An antibody Fv against an ABM domain-containing protein

The starting design is an antibody Fv set against an ABM domain-containing protein from Gammaproteobacteria, with VH lying mainly on helices and VL mainly on neighboring loops. Every structure here is modelled, and every verdict on binding comes from a predicted interface score rather than a measurement.

Target sequence: MSKVILQGHILVPDNDLETVTKALVVHKELTLEEPGCIVFRVSQSTLQPNRFEVYEEFTSREAFEAHQQRIKASEWGEISKNVTRHYQVTDVPTS

Starting design: VH: QVQLVQSGAEVKKPGASVKVSCKAFGYTFTNHWMHWVRQAPGQGLEWVGWILPGIGQTNYAQKFQGRVTMTRDTSISTAYMELSRLRSDDTAVYYCARVGRGKRGFAIWGQGTMVTVSS VL: DIQMTQSPSSVSASVGDRVTIACRASESISDFLNWYQQRPGKAPQLLIYAADNLHSGVPSRFSGSGSGTDFTLTINSLQPEDFATYYCQQFTSEPLTFGGGTKLEIK

Computed backbone of the complex, before any changes:
């Protein structure tokens, strides 16, 4: 079984910034309660307000993909549909 | 303070349906998952499924697919679990439960609702 | 589905004894293992989360250990109020699954 790490950033269109920032609060709370979610961090850049740094860890690929499926169909998914995502996803063996 | 309060005990005949309610107090109902867990008399705990109260998205354990429906009414901070085509082995206490903030486990439980199915 | 196997199914012990309860997962669950205590007629209560973290208000005589597939709940210096059934539960993937339970009887 491999831990899954997602890291990178998102770019939020200026017109969506306020709405996405508010929605991130609930999205974080829901994600931290998901089975297999180890870490979920999203932080807004102080110098580039439309940029958010993202770091996520999940216990398995199964847990990560369940998360991805949930967010696709969610209110977060709709609110964030114009966000561009710049991620790297890595499977890390656990021992 | 965070609390989950469930509806009272139910007695049903085989083939009927039951709808159990779970009212949330002390937190923002739409910001947290709601899980349902049951326990037959003298037996262990069995996960039934969850609902995301904000959008009503659900997921059910395979055993309950086609018989369970979870809903909610956000205006009164209440979740519901309905189980149809009841049979005697559905006799159990049904609990709602929520993950605790900062925990990876069910820190908050309703008091339980006994559902008895007898002919 | 991840199967959770508890042993023993029951244990009888005296006040002051040290009791251990084992839980095994059918595949690795990292440290995503919870322990619950259930007294007769009551809802379960979270005892330990993430394998070894005591939930608020839980006495320090309770401790958890393990990672991966093998986990242990230990009660040091058993007290009369510890008469209950104990369940382990994995929180890594759906369906969420519980062990079959261990009934602790005080001799």
């Amino acid at each position: 079984m491999s831990k899954v790490i997602l890291q990178g950033h998102i770019l939020v269109p200026d017109n969506d910034l306020e709405t996405v920032t508010k929605a991130l609060v609930v999205h974080k709370e829901l994600t931290l309660e998901e089975p297999g979610c180890i870490v979920f961090r999203v932080s807004q850049s102080t110098l580039q307000p439309n940029r958010f740094e993202v770091y996520e860890e999940f216990t398995s690929r199964e847990a990560f993909e369940a998360h991805q499926q949930r967010i696709k169909a969610s209110e977060w998914g709709e609110i964030s549909k114009n966000v561009t995502r710049h991620y790297q996803v890595t499977d890390v063996p656990t021992s | 303070q965070v609390q989950l309060v469930q509806s009272g005990a139910e007695v049903k005949k085989p083939g009927a349906s039951v709808k159990v309610s779970c009212k949330a107090f002390g937190y923002t109902f739409t910001n947290h998952w709601m899980h349902w867990v049951r326990q037959a008399p003298g037996q262990g705990l069995e996960w039934v499924g969850w609902i995301l109260p904000g959008i009503g998205q659900t997921n059910y354990a395979q055993k309950f697919q086609g018989r369970v429906t979870m809903t909610r009414d956000t205006s009164i901070s209440t979740a519901y679990m309905e189980l149809s085509r009841l049979r005697s082995d559905d006799t159990a206490v049904y609990y709602c439960a929520r993950v605790g903030r900062g925990k990876r486990g069910f820190a908050i439980w309703g008091q339980g609702t006994m559902v008895t199915v007898s002919s | 589905d991840i199967q959770m196997t508890q042993s023993p199914s029951s244990v009888s012990a005296s006040v002051g004894d040290r009791v251990t309860i084992a839980c095994r997962a059918s595949e690795s669950i990292s440290d995503f293992l919870n322990w619950y205590q259930q007294r007769p007629g009551k809802a379960p209560q979270l005892l330990i989360y993430a394998a070894d973290n005591l939930h608020s208000g839980v006495p320090s005589r309770f401790s958890g250990s393990g990672s991966g597939t093998d986990f242990t709940l230990t009660i040091n210096s058993l007290q009369p109020e510890d008469f209950a059934t104990y369940y382990c539960q994995q929180f890594t993937s759906e369906p969420l699954t519980f062990g079959g339970g261990t009934k602790l009887e005080i001799k």

Residues are numbered sequentially along each chain, without an antibody numbering scheme. VH Asn31, His32 and Trp33 meet an acidic stretch of the target that includes Glu29, Glu33 and Glu34. Next to it, VL Phe32, Phe91 and Leu96 cover the target from Pro35 to Ile38. Each round makes one mutation in the reference, meaning the best design so far, and only an improvement replaces it.

What does VH Arg104→His do in CDR-H3? It gives a poorer predicted binder. Arginine hydrogen-bonds to the backbone of target Ile38, whereas histidine bonds to the backbone of target Leu32. The shorter side chain apparently cannot reach the original partner, and its new bond seems an inadequate substitute.

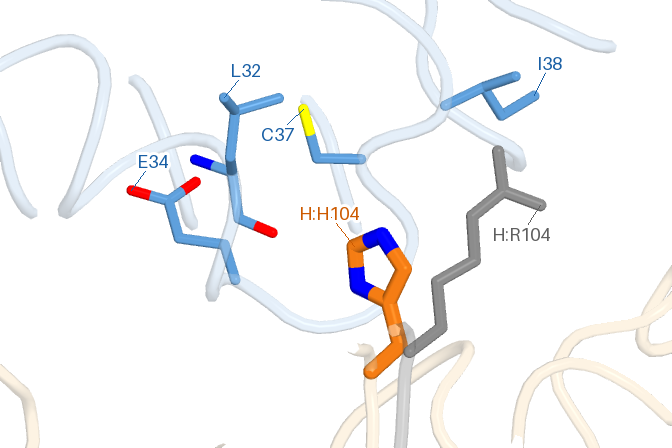
VH Arg104→His beside target Leu32, Glu34, Cys37 and Ile38, with the old side chain gray, the new one orange and target residues blue. Each close-up shows one of several predicted models, with close polar atoms joined by dashes; the discussion ignores those that don't recur across predictions.

How does VH Val99→Thr fare in the same loop? It is inferior by the score. Threonine keeps valine's contact with target Glu33 and adds a hydrogen bond to it, but nearby VH His32 and Trp33 each lose some packing. The added bond may not repay that disturbance or the cost of burying a hydroxyl.

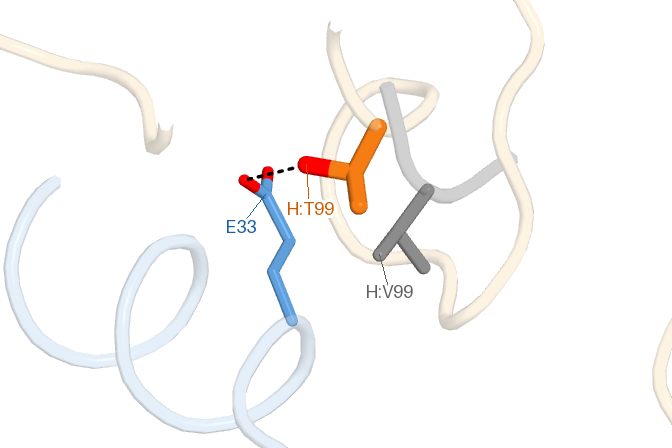
VH Val99→Thr beside target Glu33.

What about reversing a CDR-H3 charge with VH Arg101→Glu? The variant is a better predicted binder and becomes the reference. Arginine forms a salt bridge with target Glu29, while glutamate has no consistent partner on the target. Losing a salt bridge would normally hurt, so the contacts do not explain this gain.

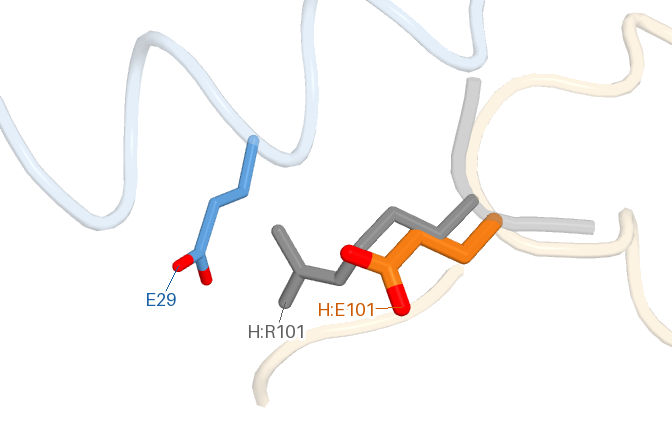
VH Arg101→Glu beside target Glu29.

What happens with VL Thr92→Leu in CDR-L3? It is far inferior by the score. In the reference, threonine hydrogen-bonds to target Thr59, and its backbone bonds to that of target Gly36. The leucine variant cannot be placed reliably on the target, so a preference for a small polar residue here is only an inference.

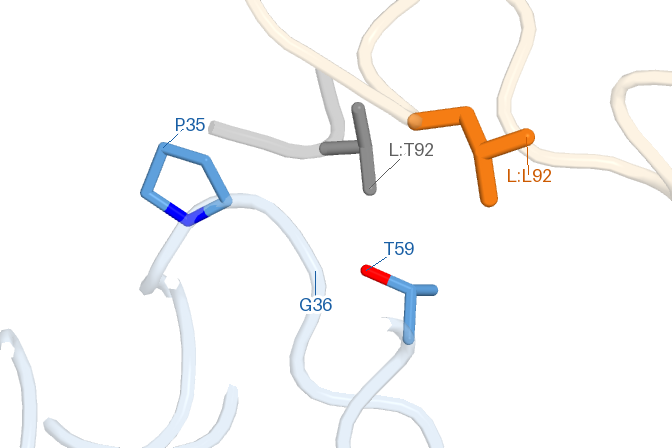
VL Thr92→Leu with target Pro35, Gly36 and Thr59.

How does VH Ile55→Arg compare in CDR-H2? It is superior by the score and joins VH Glu101 in the reference. Both side chains rest against target Ser74 and Glu75. With the partners unchanged, a plausible reason is that a positive charge suits the surroundings of Glu75, although no salt bridge appears.

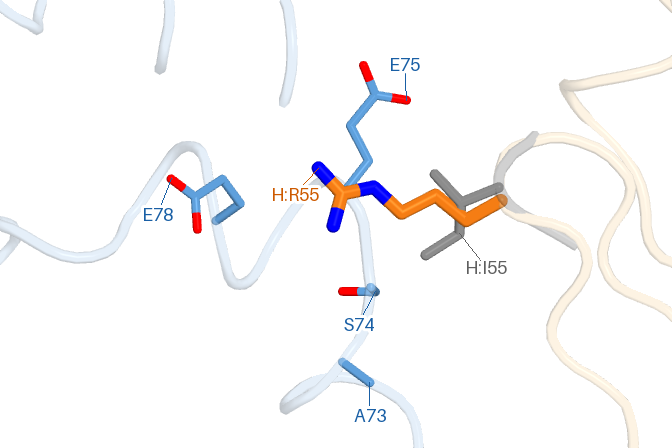
VH Ile55→Arg with target Ala73, Ser74, Glu75 and Glu78.

Does VH Trp33→Tyr in CDR-H1 change the prediction? The two designs are about level, so tryptophan stays. Tyrosine keeps the packing against target Leu30, Glu34 and Arg70 and the backbone bond to Glu33, while trading a hydrogen bond to the Leu30 backbone for one to Glu34. Either hydrogen-bonding aromatic seems to serve.

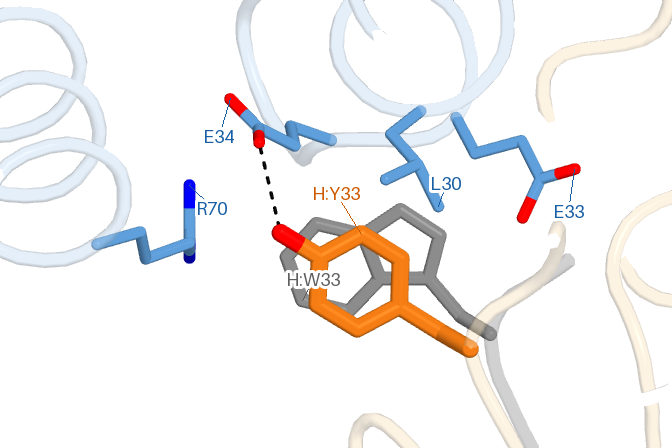
VH Trp33→Tyr with target Leu30, Glu33, Glu34 and Arg70.

What comes of VH Gln57→Phe in CDR-H2? The result is a poorer predicted binder. Glutamine hydrogen-bonds to the backbone of target Arg70 and touches Ser74. Phenylalanine lies against target Arg70 and Ala73, but its ring cannot supply that bond, which probably accounts for the drop.

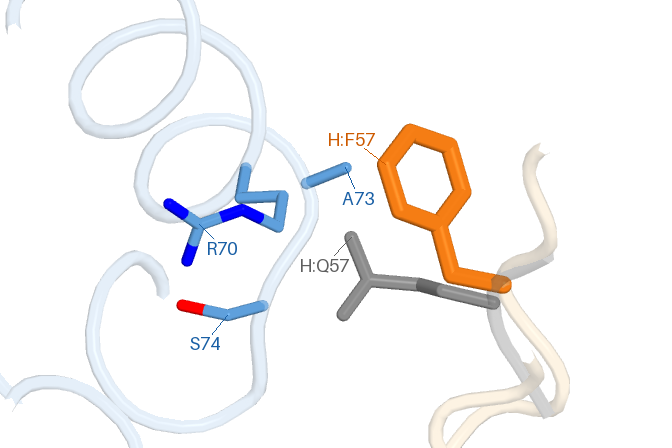
VH Gln57→Phe with target Arg70, Ala73 and Ser74.

Where does VH Arg104→Ser rank? It is a far poorer predicted binder. Serine makes no lasting contact, so the bond to target Ile38 disappears, and VL Thr92 also loses its backbone bond to target Gly36. As with histidine, arginine's reach appears to be missed.

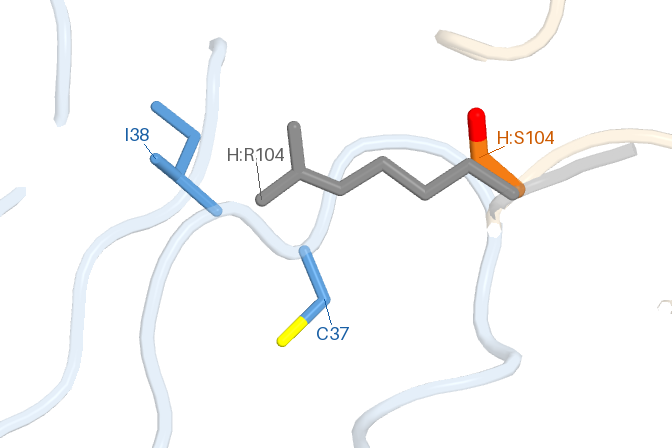
VH Arg104→Ser beside target Cys37 and Ile38.

What is the effect of VL Phe91→Val in CDR-L3? The variant is inferior by the score. Valine preserves the backbone bond to target Gly36 but gives up the ring's packing against Glu33, Glu34 and Pro35. VH Arg104 also lets go of target Ile38, suggesting that the smaller residue unsettles more than its own site.

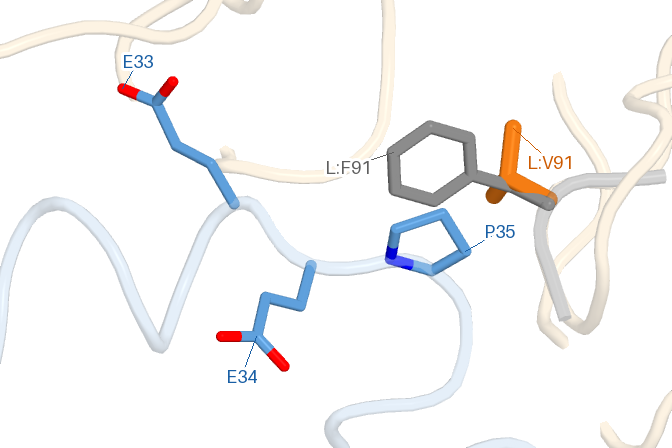
VL Phe91→Val with target Glu33, Glu34 and Pro35.

How about VL Ser30→Thr in CDR-L1? It is comparable by the score, and the reference keeps serine. Both residues only graze target Thr59, so the extra methyl group seems to have little to act on.

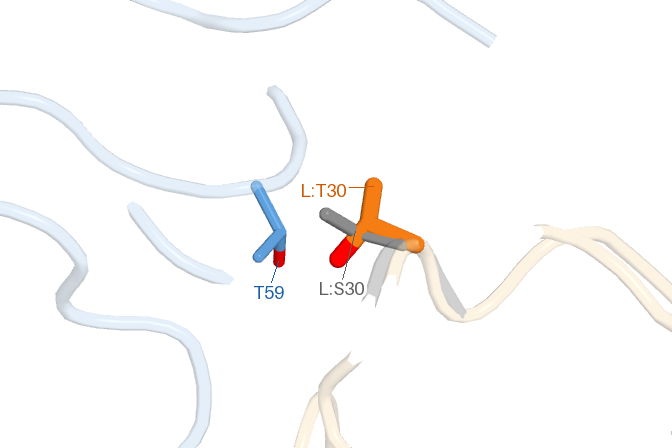
VL Ser30→Thr beside target Thr59.

What does VL Thr92→Tyr bring? It makes a poorer predicted binder. The ring packs against target Met1 and Thr59, but the backbone bond to Gly36 is gone, and VH Glu101 now sits near the like-charged target Glu29. Threonine may let the loop seat more closely, though size alone cannot explain why leucine fares worse than tyrosine.

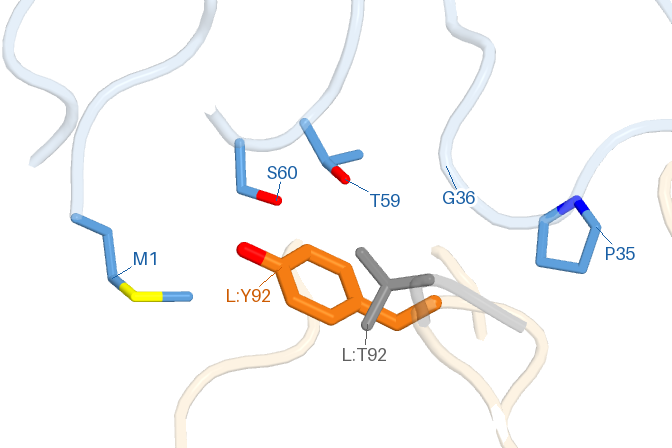
VL Thr92→Tyr with target Met1, Pro35, Gly36, Thr59 and Ser60.

How does the design respond to VH Arg104→Phe? It is far inferior by the score. No trustworthy placement emerges, so the new contacts are unknown. Phenylalanine has no side-chain donor for the backbone of target Ile38, which fits the idea that bulk cannot replace arginine's hydrogen bond.

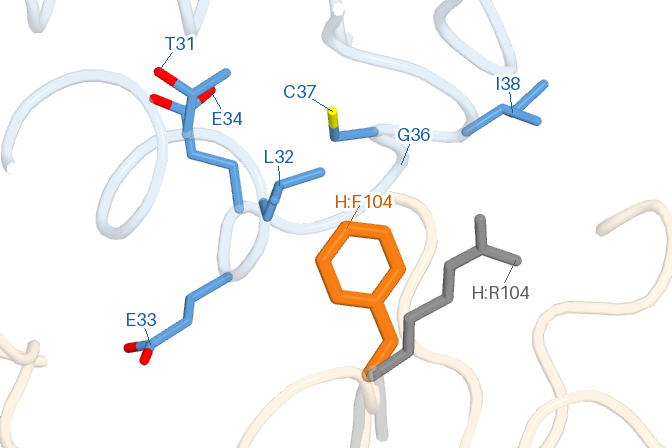
VH Arg104→Phe, laid onto the reference's pose, with target Thr31, Leu32, Glu33, Glu34, Gly36, Cys37 and Ile38.

What follows from VL Ser93→Asp in CDR-L3? This variant is a poorer predicted binder. Serine lightly brushes target Pro35 and Glu62, and aspartate brushes those and Ala63. Meanwhile, VL Thr92 loses its backbone bond to target Gly36, perhaps because repulsion between aspartate and target Glu62 shifts the loop.

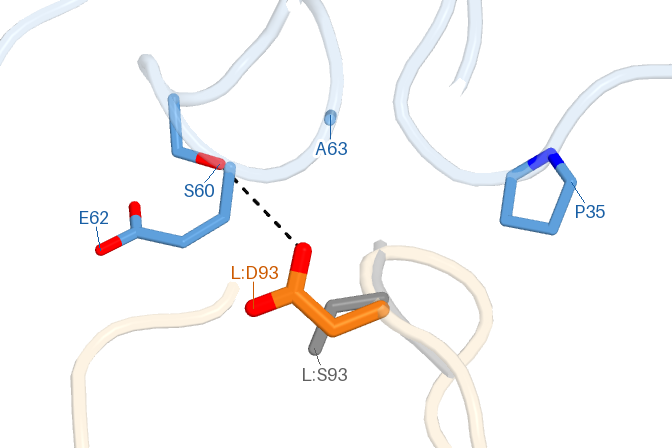
VL Ser93→Asp with target Pro35, Ser60, Glu62 and Ala63.

How does VL Phe91→Gly turn out? It is a far poorer predicted binder. The backbone bond to target Gly36 survives, but no side chain remains to cover Glu33, Glu34 and Pro35. The drop exceeds valine's, plausibly because glycine leaves a larger gap and a more flexible loop.

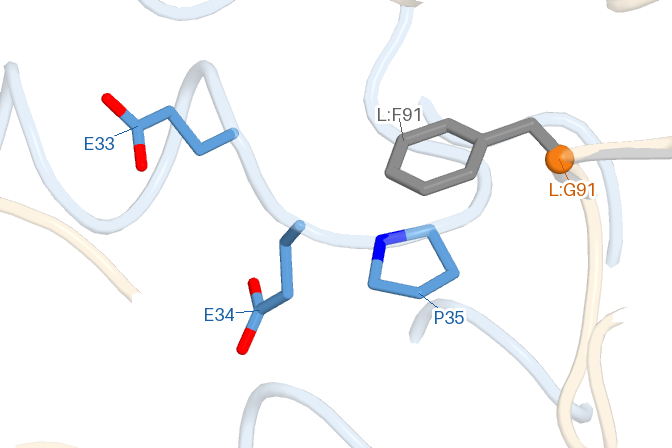
VL Phe91→Gly with target Glu33, Glu34 and Pro35.

And VL Phe91→Trp? It is about equal by the score, so phenylalanine stays. Tryptophan retains the backbone bond to target Gly36 and the packing against Pro35, though not against Glu33 or Glu34. Taken with valine and glycine, this suggests that an aromatic ring on target Pro35 is what counts most here.

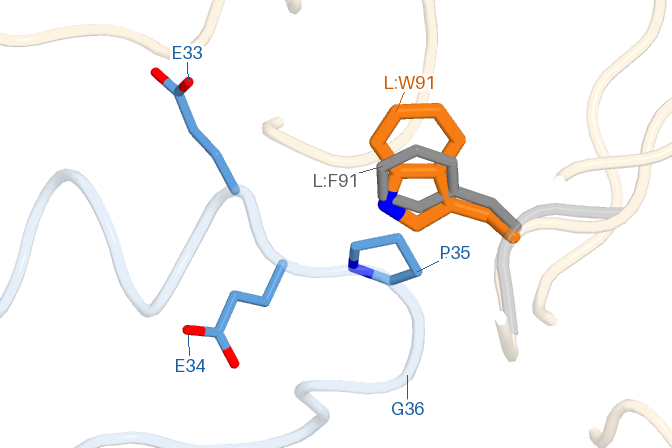
VL Phe91→Trp with target Glu33, Glu34, Pro35 and Gly36.

What does VL Ser30→Gly do? Predicted binding is essentially unchanged, and the reference stands. The faint contact with target Thr59 disappears, which agrees with the threonine round in suggesting that this side chain contributes little.

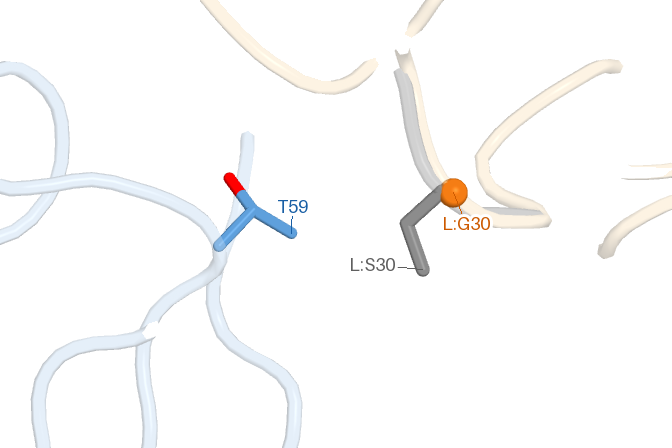
VL Ser30→Gly beside target Thr59.

How does VL Glu94→Ile fare in CDR-L3? It is a better predicted binder and becomes the reference. Both residues make only glancing contact with target Pro35 and Glu62, so new packing is an unlikely explanation. Removing a negative charge near Glu62 may ease repulsion, mirroring the result of adding one at VL position 93.

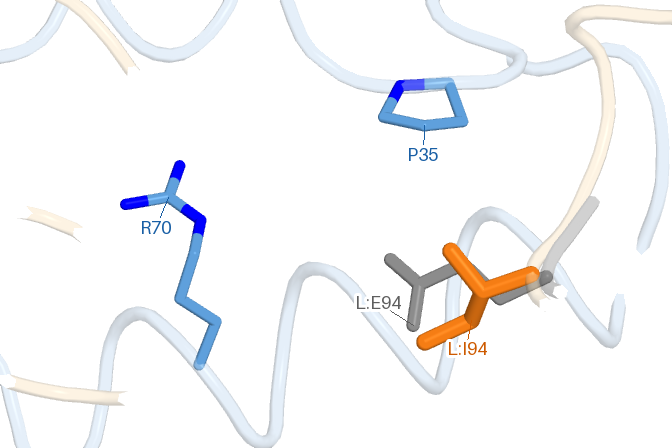
VL Glu94→Ile with target Pro35 and Arg70.

The best design of the series carries VH Ile55→Arg/Arg101→Glu and VL Glu94→Ile. It is a far better predicted binder than the start, and its interface is modelled with confidence. In that model, VH Arg55 also hydrogen-bonds to the backbone of target Ala73.

Final design: VH: QVQLVQSGAEVKKPGASVKVSCKAFGYTFTNHWMHWVRQAPGQGLEWVGWILPGRGQTNYAQKFQGRVTMTRDTSISTAYMELSRLRSDDTAVYYCARVGEGKRGFAIWGQGTMVTVSS VL: DIQMTQSPSSVSASVGDRVTIACRASESISDFLNWYQQRPGKAPQLLIYAADNLHSGVPSRFSGSGSGTDFTLTINSLQPEDFATYYCQQFTSIPLTFGGGTKLEIK

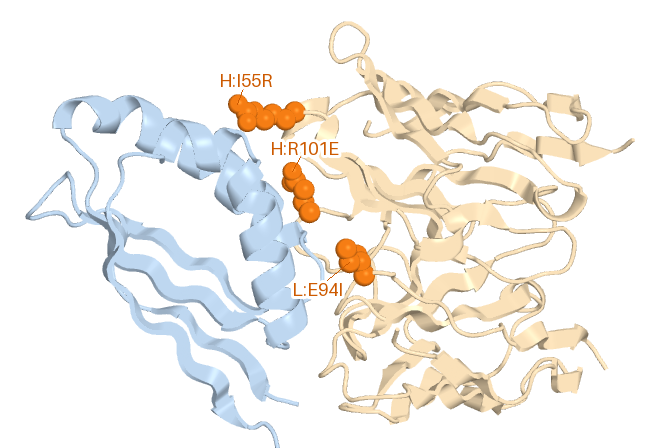
The final complex, with the target pale blue, the binder pale orange and side chains that differ from the start as orange spheres.

For this target, the predictions favor a binder that covers the stretch from Leu30 to Ile38 with aromatic rings and hydrogen-bonds to exposed backbone. That means phenylalanine or tryptophan at VL 91 over target Pro35, and tryptophan or tyrosine at VH 33. It also means arginine at VH 104, threonine at VL 92 and glutamine at VH 57, which bond to the backbone of target Ile38, Gly36 and Arg70, respectively. Around this core, they favor arginine at VH 55, valine over threonine at VH 99, and uncharged residues at VL 93 and 94, while VL 30 accepts each small residue tried.

The changes they disfavor are shrinking VL 91, enlarging VL 92, replacing VH Arg104 or giving up the bond from VH Gln57, and placing acids near target Glu62. Charge matching is not a universal guide, however: at VH 101, the predictions prefer glutamate to an arginine that forms a salt bridge.